# Designing a minibinder against arsenate reductase

The target was arsenate reductase from Echinimonadaceae: MSTHHATVYGISNCDTVRKARKWLEKNAIDFNFQDVREQPLAQSQLAEWASQVGWEVLFNKRSTSYRGLSDEQKQNLDEASAVALILEQPTLMKRPVLITGDTIIVGFNDKLYSPLLP

The starting design was a minibinder of 79 residues: SNYESAAVAEYARKFLKFLRKFKRPDAEKYARRLKERLPGVDYSNVDLVEIDDKEWGDADPDDVWIELQDLAEAVRRRQ

Here is the predicted structure of the unmutated complex.
């Protein structure tokens, strides 16, 4: 994968996002960072990601925000409702999300990001 | 100095219990952060705190930390 620019979406005080940003810097990969609580995602943007990778890949069932959902909300979860919930409570989205070209990478570890190396 | 509400204190104490009970490798890091950022919370006797294993067993410490900070900020803004 050869790109000159990537965008990392997440929450700035999240350790995994911080690790991802440090990894990119260490490997001299240019990127912009967007803190989704300071600059919220557009509904259309999030819907496109959900369409491409599946809302289940994006949705963070390990968050405290998820545990706070009603049983009905959890049972009736689908693409549209997942998108709406993430827009209201960004911690319901897994972090980070890296966008480069047509590629979406959800989460961070060395193996997930290794294709970004030249 | 900031005194934290009972809700913030309860959640902070449950977080520390979770880190210890589930032997999280990052527990020492978060314990230091808790004491640094929420020094008004009483962290003694945390081993006696009750948490629901089904609720907490799969929790991501990053998410809990962020949500604790959000709760603390929300409480301060209502003051």

The site on the target was rich in positive charge. One part ran from the loop residues N13 and C14 into a helix bearing the acidic D15, the polar T16 and the basic R18 and K19. Another comprised N60, R62 and S63 in a loop, followed by the helical T64 and R67. Target R37, T91 and R95 completed the surface.

All structures and effects on binding described here were computed predictions rather than measurements. A script chose the swaps, and each variant was built on the best design so far. At first this was the starting design, which could not be placed on the target with confidence.

## The binder's second and third helices

The binder was altered by D62Y, in helix 3, and its predicted grip on the target loosened. A small acidic side chain had become a bulky aromatic one, but neither version had a reliable placement, so no particular contact could be blamed. The swap was dropped.

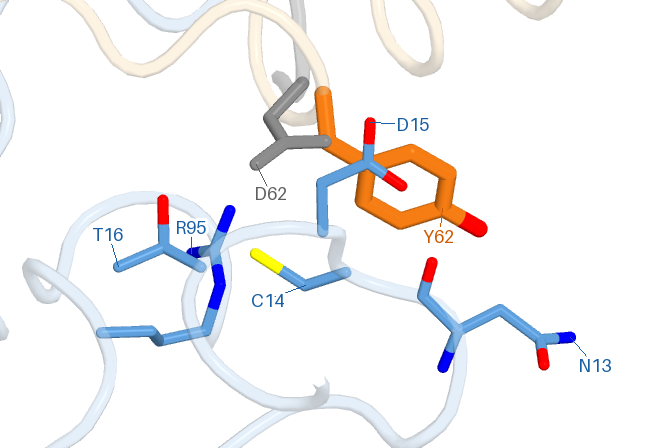
Binder D62Y beside target N13, C14, D15, T16 and R95, with the old side chain in gray, the new one in orange and target residues in blue. Here and below, any dashes link polar atoms that lie close in one sampled model; the text follows the consensus of the predictions, so the two can differ.

The next variant combined R33Y in helix 2, D60N in the loop before helix 3, and D62Q. Its predicted binding was judged worse than that of the starting design, and it was discarded. Removing two acids might have reduced attraction to a basic site, but the docking remained uncertain and the three swaps could not be separated.

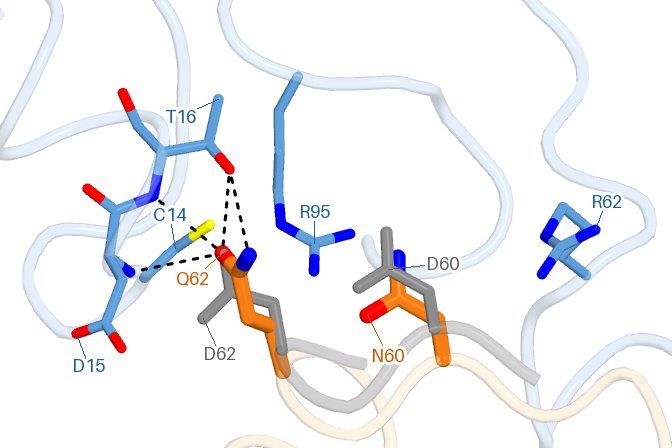
Binder D62Q and D60N with target C14, D15, T16, R62 and R95.

In the computational screen, K29P in helix 2 was predicted to leave binding about the same. The proline, a residue that tends to disturb helices, made no consistent contact with the target. Lysine stayed.

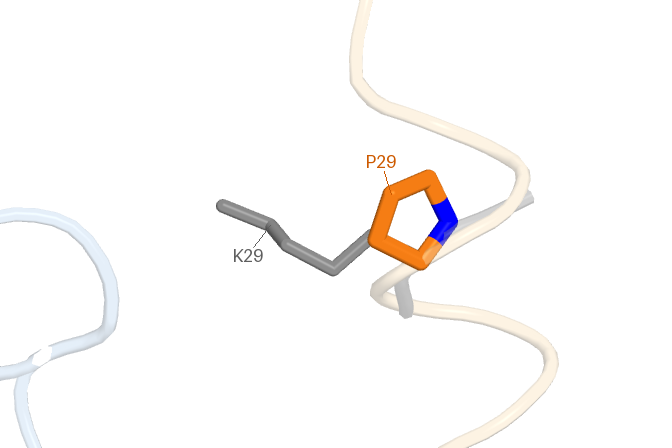
Binder K29P, with the old binder laid onto the new pose and no target residue near enough to draw.

Modeling suggested that, upon I66A in helix 3, the binder lost affinity for the target. Alanine suits a helix but offers much less hydrophobic surface than isoleucine, which may have mattered, although no trustworthy pose showed where. The swap was rejected.

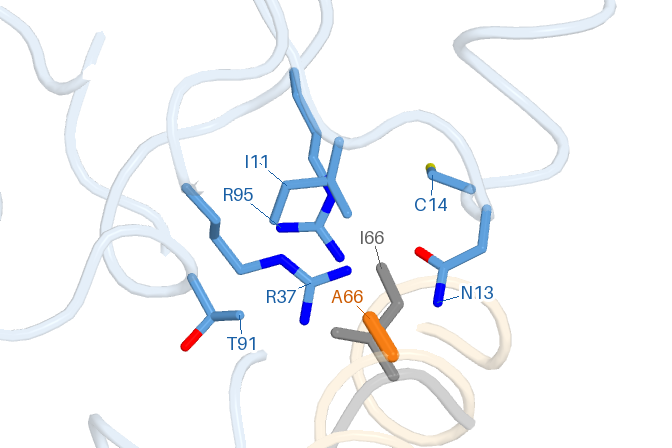
Binder I66A with target I11, N13, C14, R37, T91 and R95.

Helix 2 was then altered by R33Q, and the predicted grip stayed much as it was. Trading a positive charge for a neutral amide left the binder without a clear position on the target, and arginine was retained.

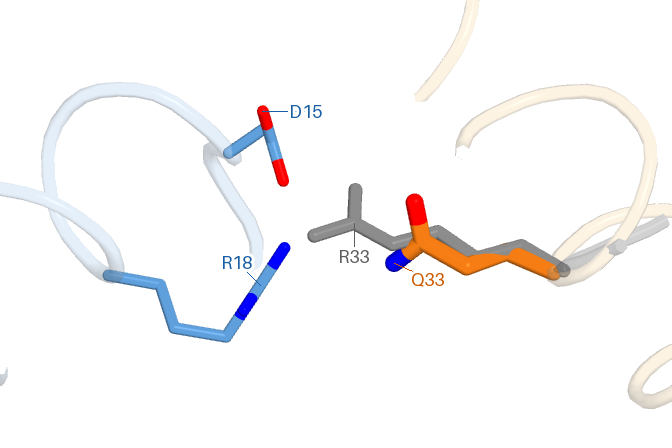
Binder R33Q with target D15 and R18, the old binder laid onto the new pose.

The I66D variant was compared with the starting design, and its computed binding was judged worse. With the placement still unresolved, contacts offered no explanation, but aspartate, like alanine, took hydrophobic bulk away from helix 3. Isoleucine remained.

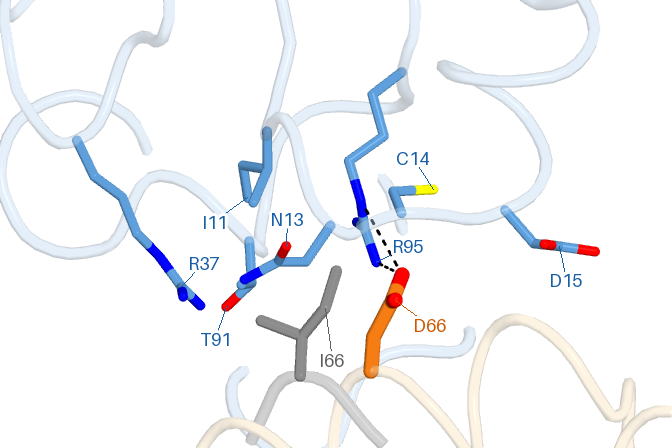
Binder I66D with target I11, N13, C14, D15, R37, T91 and R95.

## Around the loop leading into helix 3

The loop swap A59S was predicted to leave binding essentially unchanged. Serine added a hydroxyl while keeping the side chain small, and no definite binding arrangement emerged. It was not carried forward.

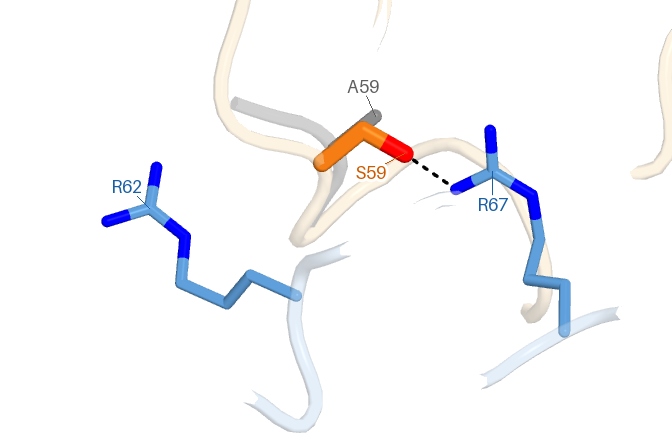
Binder A59S with target R62 and R67.

Modeling suggested that, upon D58E in the same loop, the binder roughly retained its affinity. The swap kept the negative charge and lengthened its reach by one carbon. The docking was still in doubt, and aspartate stayed.

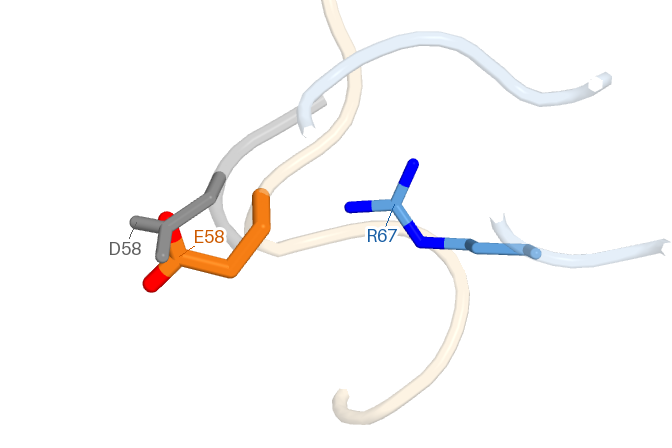
Binder D58E with target R67.

When helix 3 was altered by E67G, the predicted grip held about steady. Glycine removed an acid and would be expected to make the helix more flexible, but without a dependable pose the result said little about this position. The starting design remained the best design so far.

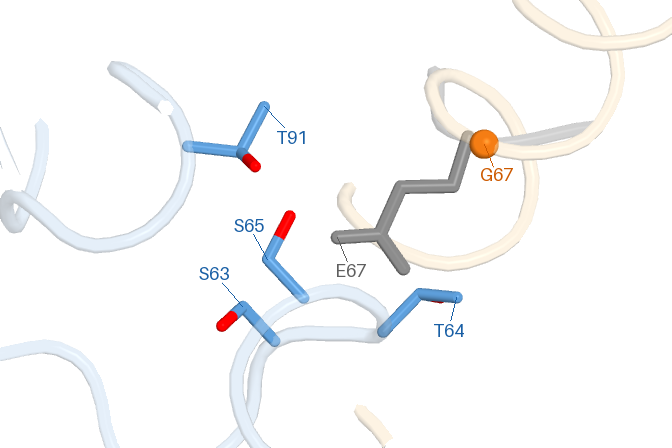
Binder E67G with target S63, T64, S65 and T91.

The A59M variant was set against the starting design, and its predicted binding was judged better. Whereas the alanine version had no settled placement, methionine lay against target T64 and R67. Its long, flexible, nonpolar side chain can nestle against a threonine methyl group and the hydrocarbon stem of an arginine. Since serine had made little difference here, length and nonpolar surface were the likely advantages. This variant became the best design so far.

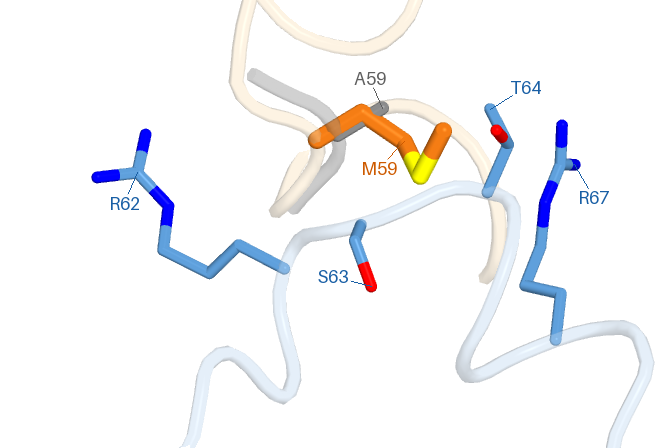
Binder A59M with target R62, S63, T64 and R67.

## Helix 2 and the target's charged residues

Together, R24A, D26L and Y30W in helix 2 were predicted to strengthen binding. Beforehand, binder R24 sat near target R62 and binder D26 near target D15, each pairing like charges. Neither A24 nor L26 kept a lasting contact with the target, while W30 rested against target D15 as the tyrosine had.

The gain came despite the loss of a salt bridge from binder D26 to target K19 and of a hydrogen bond from binder E67 to target T64. Relief of repulsion, the larger ring or both may have outweighed those losses, but no swap was tested alone. All three were carried forward with A59M.

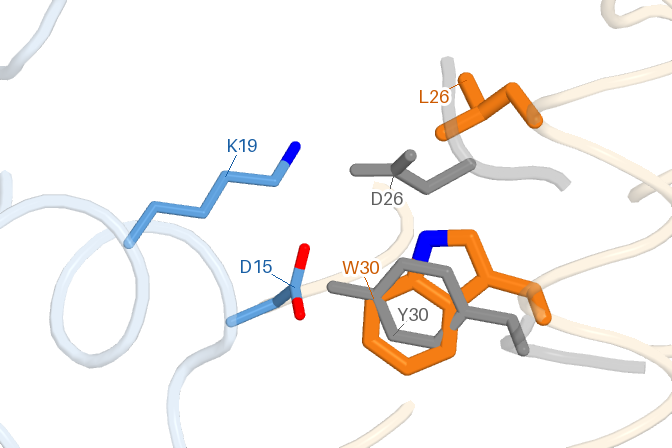
Binder Y30W and D26L with target D15 and K19.

## Helix 3 opposite target I11

Modeling suggested that, upon I66G, the binder lost much of its affinity. In the best design so far, I66 made a hydrophobic contact with target I11, whereas the glycine variant could no longer be docked reliably. Losing that packing was a plausible cause, perhaps compounded by a less stable helix. The swap was dropped.

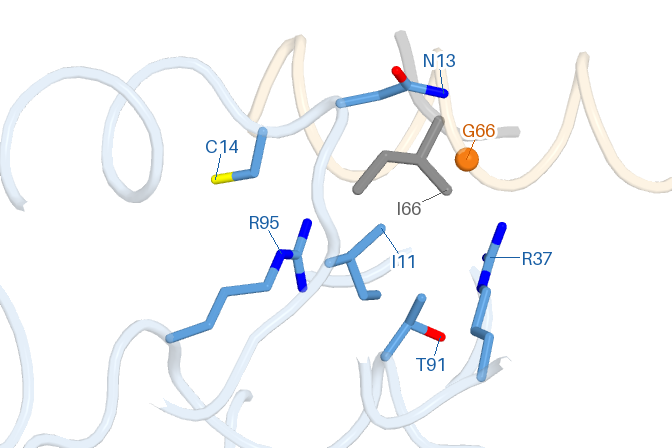
Binder I66G with target I11, N13, C14, R37, T91 and R95.

The binder was next altered by I66E, and its predicted grip loosened greatly. A well-defined pose, with isoleucine against target I11, gave way to an uncertain one. Glutamate is comfortable in helices, so this result pointed to the character of the side chain: a carboxylate is a poor partner for a hydrocarbon. The variant was set aside.

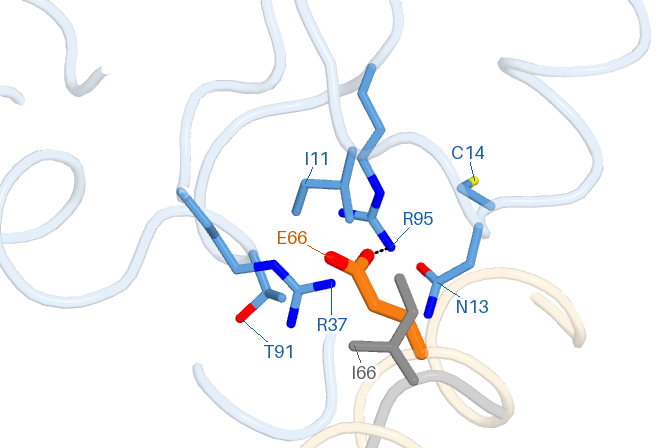
Binder I66E with target I11, N13, C14, R37, T91 and R95.

The I66P variant was compared with the best design so far, and its computed binding was judged far worse. Proline is nonpolar, but it lacks isoleucine's reach and cannot donate the backbone hydrogen bond a helix needs. Either shortcoming could have cost the contact with target I11, and no convincing placement survived. Proline was not adopted.

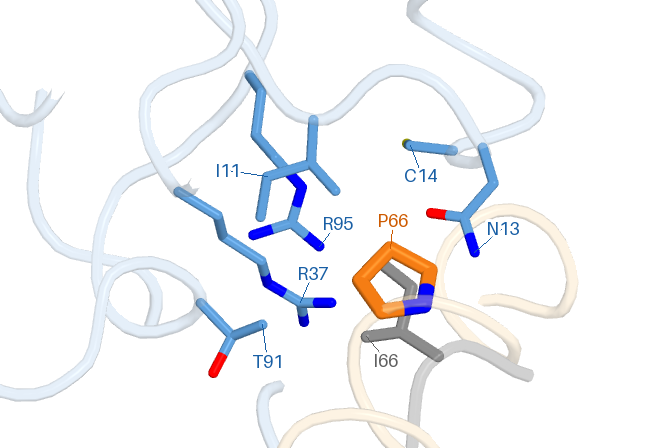
Binder I66P with target I11, N13, C14, R37, T91 and R95.

Tried again on this newer background, I66D was predicted to weaken binding sharply. The pose again became unreliable once the isoleucine touching target I11 was gone. Although the site was basic overall, this spot appeared to prefer hydrophobic bulk to an acid, and I66 was kept.

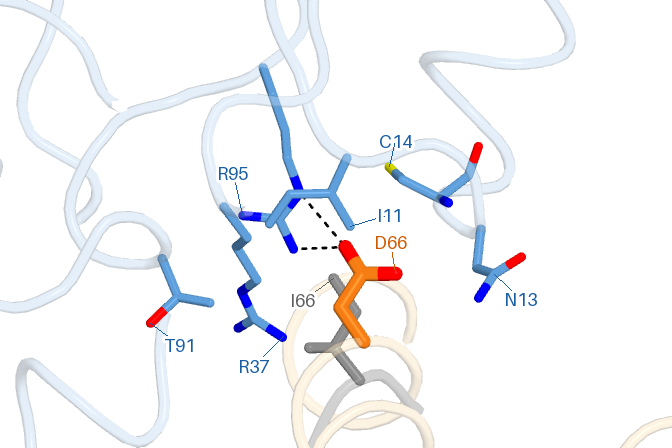
Binder I66D with target I11, N13, C14, R37, T91 and R95.

## The surface around target D15 and K19

Modeling suggested that, upon K29Y in helix 2, the binder gained a great deal of affinity. The lysine had formed a salt bridge with target D15, but had also held a positive charge near target R18 and K19. Tyrosine hydrogen-bonded to D15 and lay against both D15 and K19. It probably suited this mixed-charge patch because it kept a polar link to the acid, added packing and did not repel the bases. Proline had also removed the charge, without benefit, but it made no lasting contact and was tried on the starting design.

The interface shifted elsewhere too. Binder Q69 now touched target N13 and hydrogen-bonded to its backbone, the charge of binder D62 was no longer close to that of target D15, and binder I66 lost its contact with target I11. Some of the gain may have come from this rearrangement, which also suggested that I11 was not an indispensable partner for I66. The variant became the best design so far.

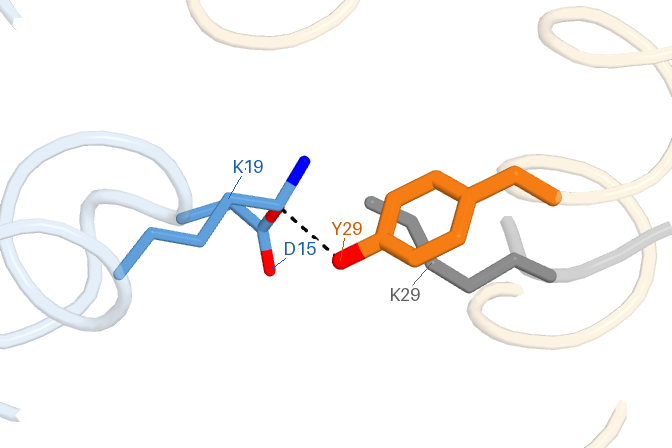
Binder K29Y with target D15 and K19.

## Across the interface, from target C14 to R67

The binder was altered by W30Y in helix 2 together with E67D and R76E in helix 3, and its predicted grip loosened. Tryptophan had pressed against target D15, whereas tyrosine only grazed D15 and T16. Binder E67 had leaned on target T64 and formed a salt bridge with target R67. The shorter D67 still met T64 and hydrogen-bonded to it, but lost the bridge. Position 76 had no regular partner on the target in either form, and binder D62 again approached the like charge of target D15.

Reduced reach at positions 30 and 67 was a reasonable explanation, though the individual effects were not isolated. None of the three swaps was kept.

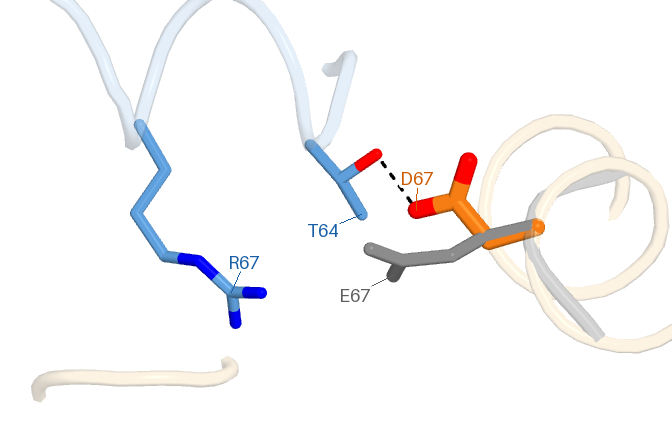
Binder E67D with target T64 and R67.

A variant carrying D62I, I66E and E67Y, all in helix 3, was weighed against the best design so far. Its predicted binding was judged far worse. Binder D62 had sat against target C14 and D15, hydrogen-bonding to the backbone of D15 and T16 and to the T16 side chain. Isoleucine has no side-chain atoms able to make such bonds. Binder I66 had rested on target C14, and binder E67 had supplied the salt bridge to target R67, which a neutral tyrosine could not form.

With all three replaced, the binder had no credible placement. I66E alone had been very damaging on an earlier design, so the share of the other two swaps remained unknown. The variant was rejected.

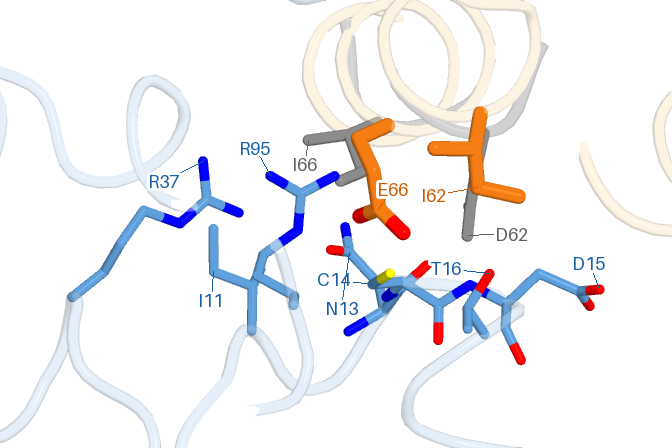
Binder D62I and I66E with target I11, N13, C14, D15, T16, R37 and R95, the variant laid onto the earlier design's pose.

## The interface as a whole

The best design overall carried R24A, D26L, K29Y, Y30W and A59M. It was predicted to bind far better than the start, and its interface was modeled with confidence.

Its sequence was: SNYESAAVAEYARKFLKFLRKFKAPLAEYWARRLKERLPGVDYSNVDLVEIDDKEWGDMDPDDVWIELQDLAEAVRRRQ

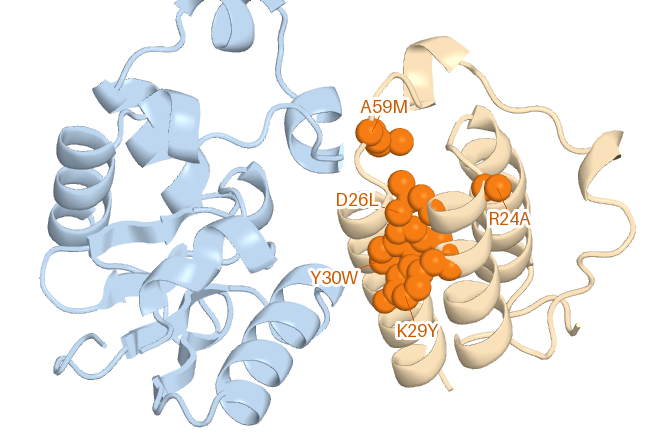
The whole final complex, with the target in pale blue, the binder in pale orange and the side chains that differ from the start as orange spheres.

Against this target, the predictions favored large, uncharged side chains at a few binder positions. The clearest evidence, from single swaps, supported a hydrogen-bonding aromatic at 29 against target D15 and K19, a long nonpolar residue at 59 against target T64, and isoleucine at 66, finally against target C14. Tryptophan at 30 and neutral residues at 24 and 26 were favored only as parts of combined swaps.

Around these, the modeled interface matched binder acids to target arginines: D60 to R62, D63 to R95, E67 to R67 and D70 to R37. Binder D62 offered a short hydrogen-bond acceptor to the target backbone at D15 and T16, binder Q69 reached target N13, and binder R33 formed a salt bridge with target D15 despite lying near target R18. These roles rested mainly on the predicted structure, since none was tested by a single swap in a well-placed design.

The predictions argued against small, acidic or helix-breaking residues at 66 and, less firmly, against replacing D62 or shortening the side chains at 30 and 67. They also appeared to disfavor charges at 26 and 29, where a salt bridge to one target residue came with repulsion from another close by.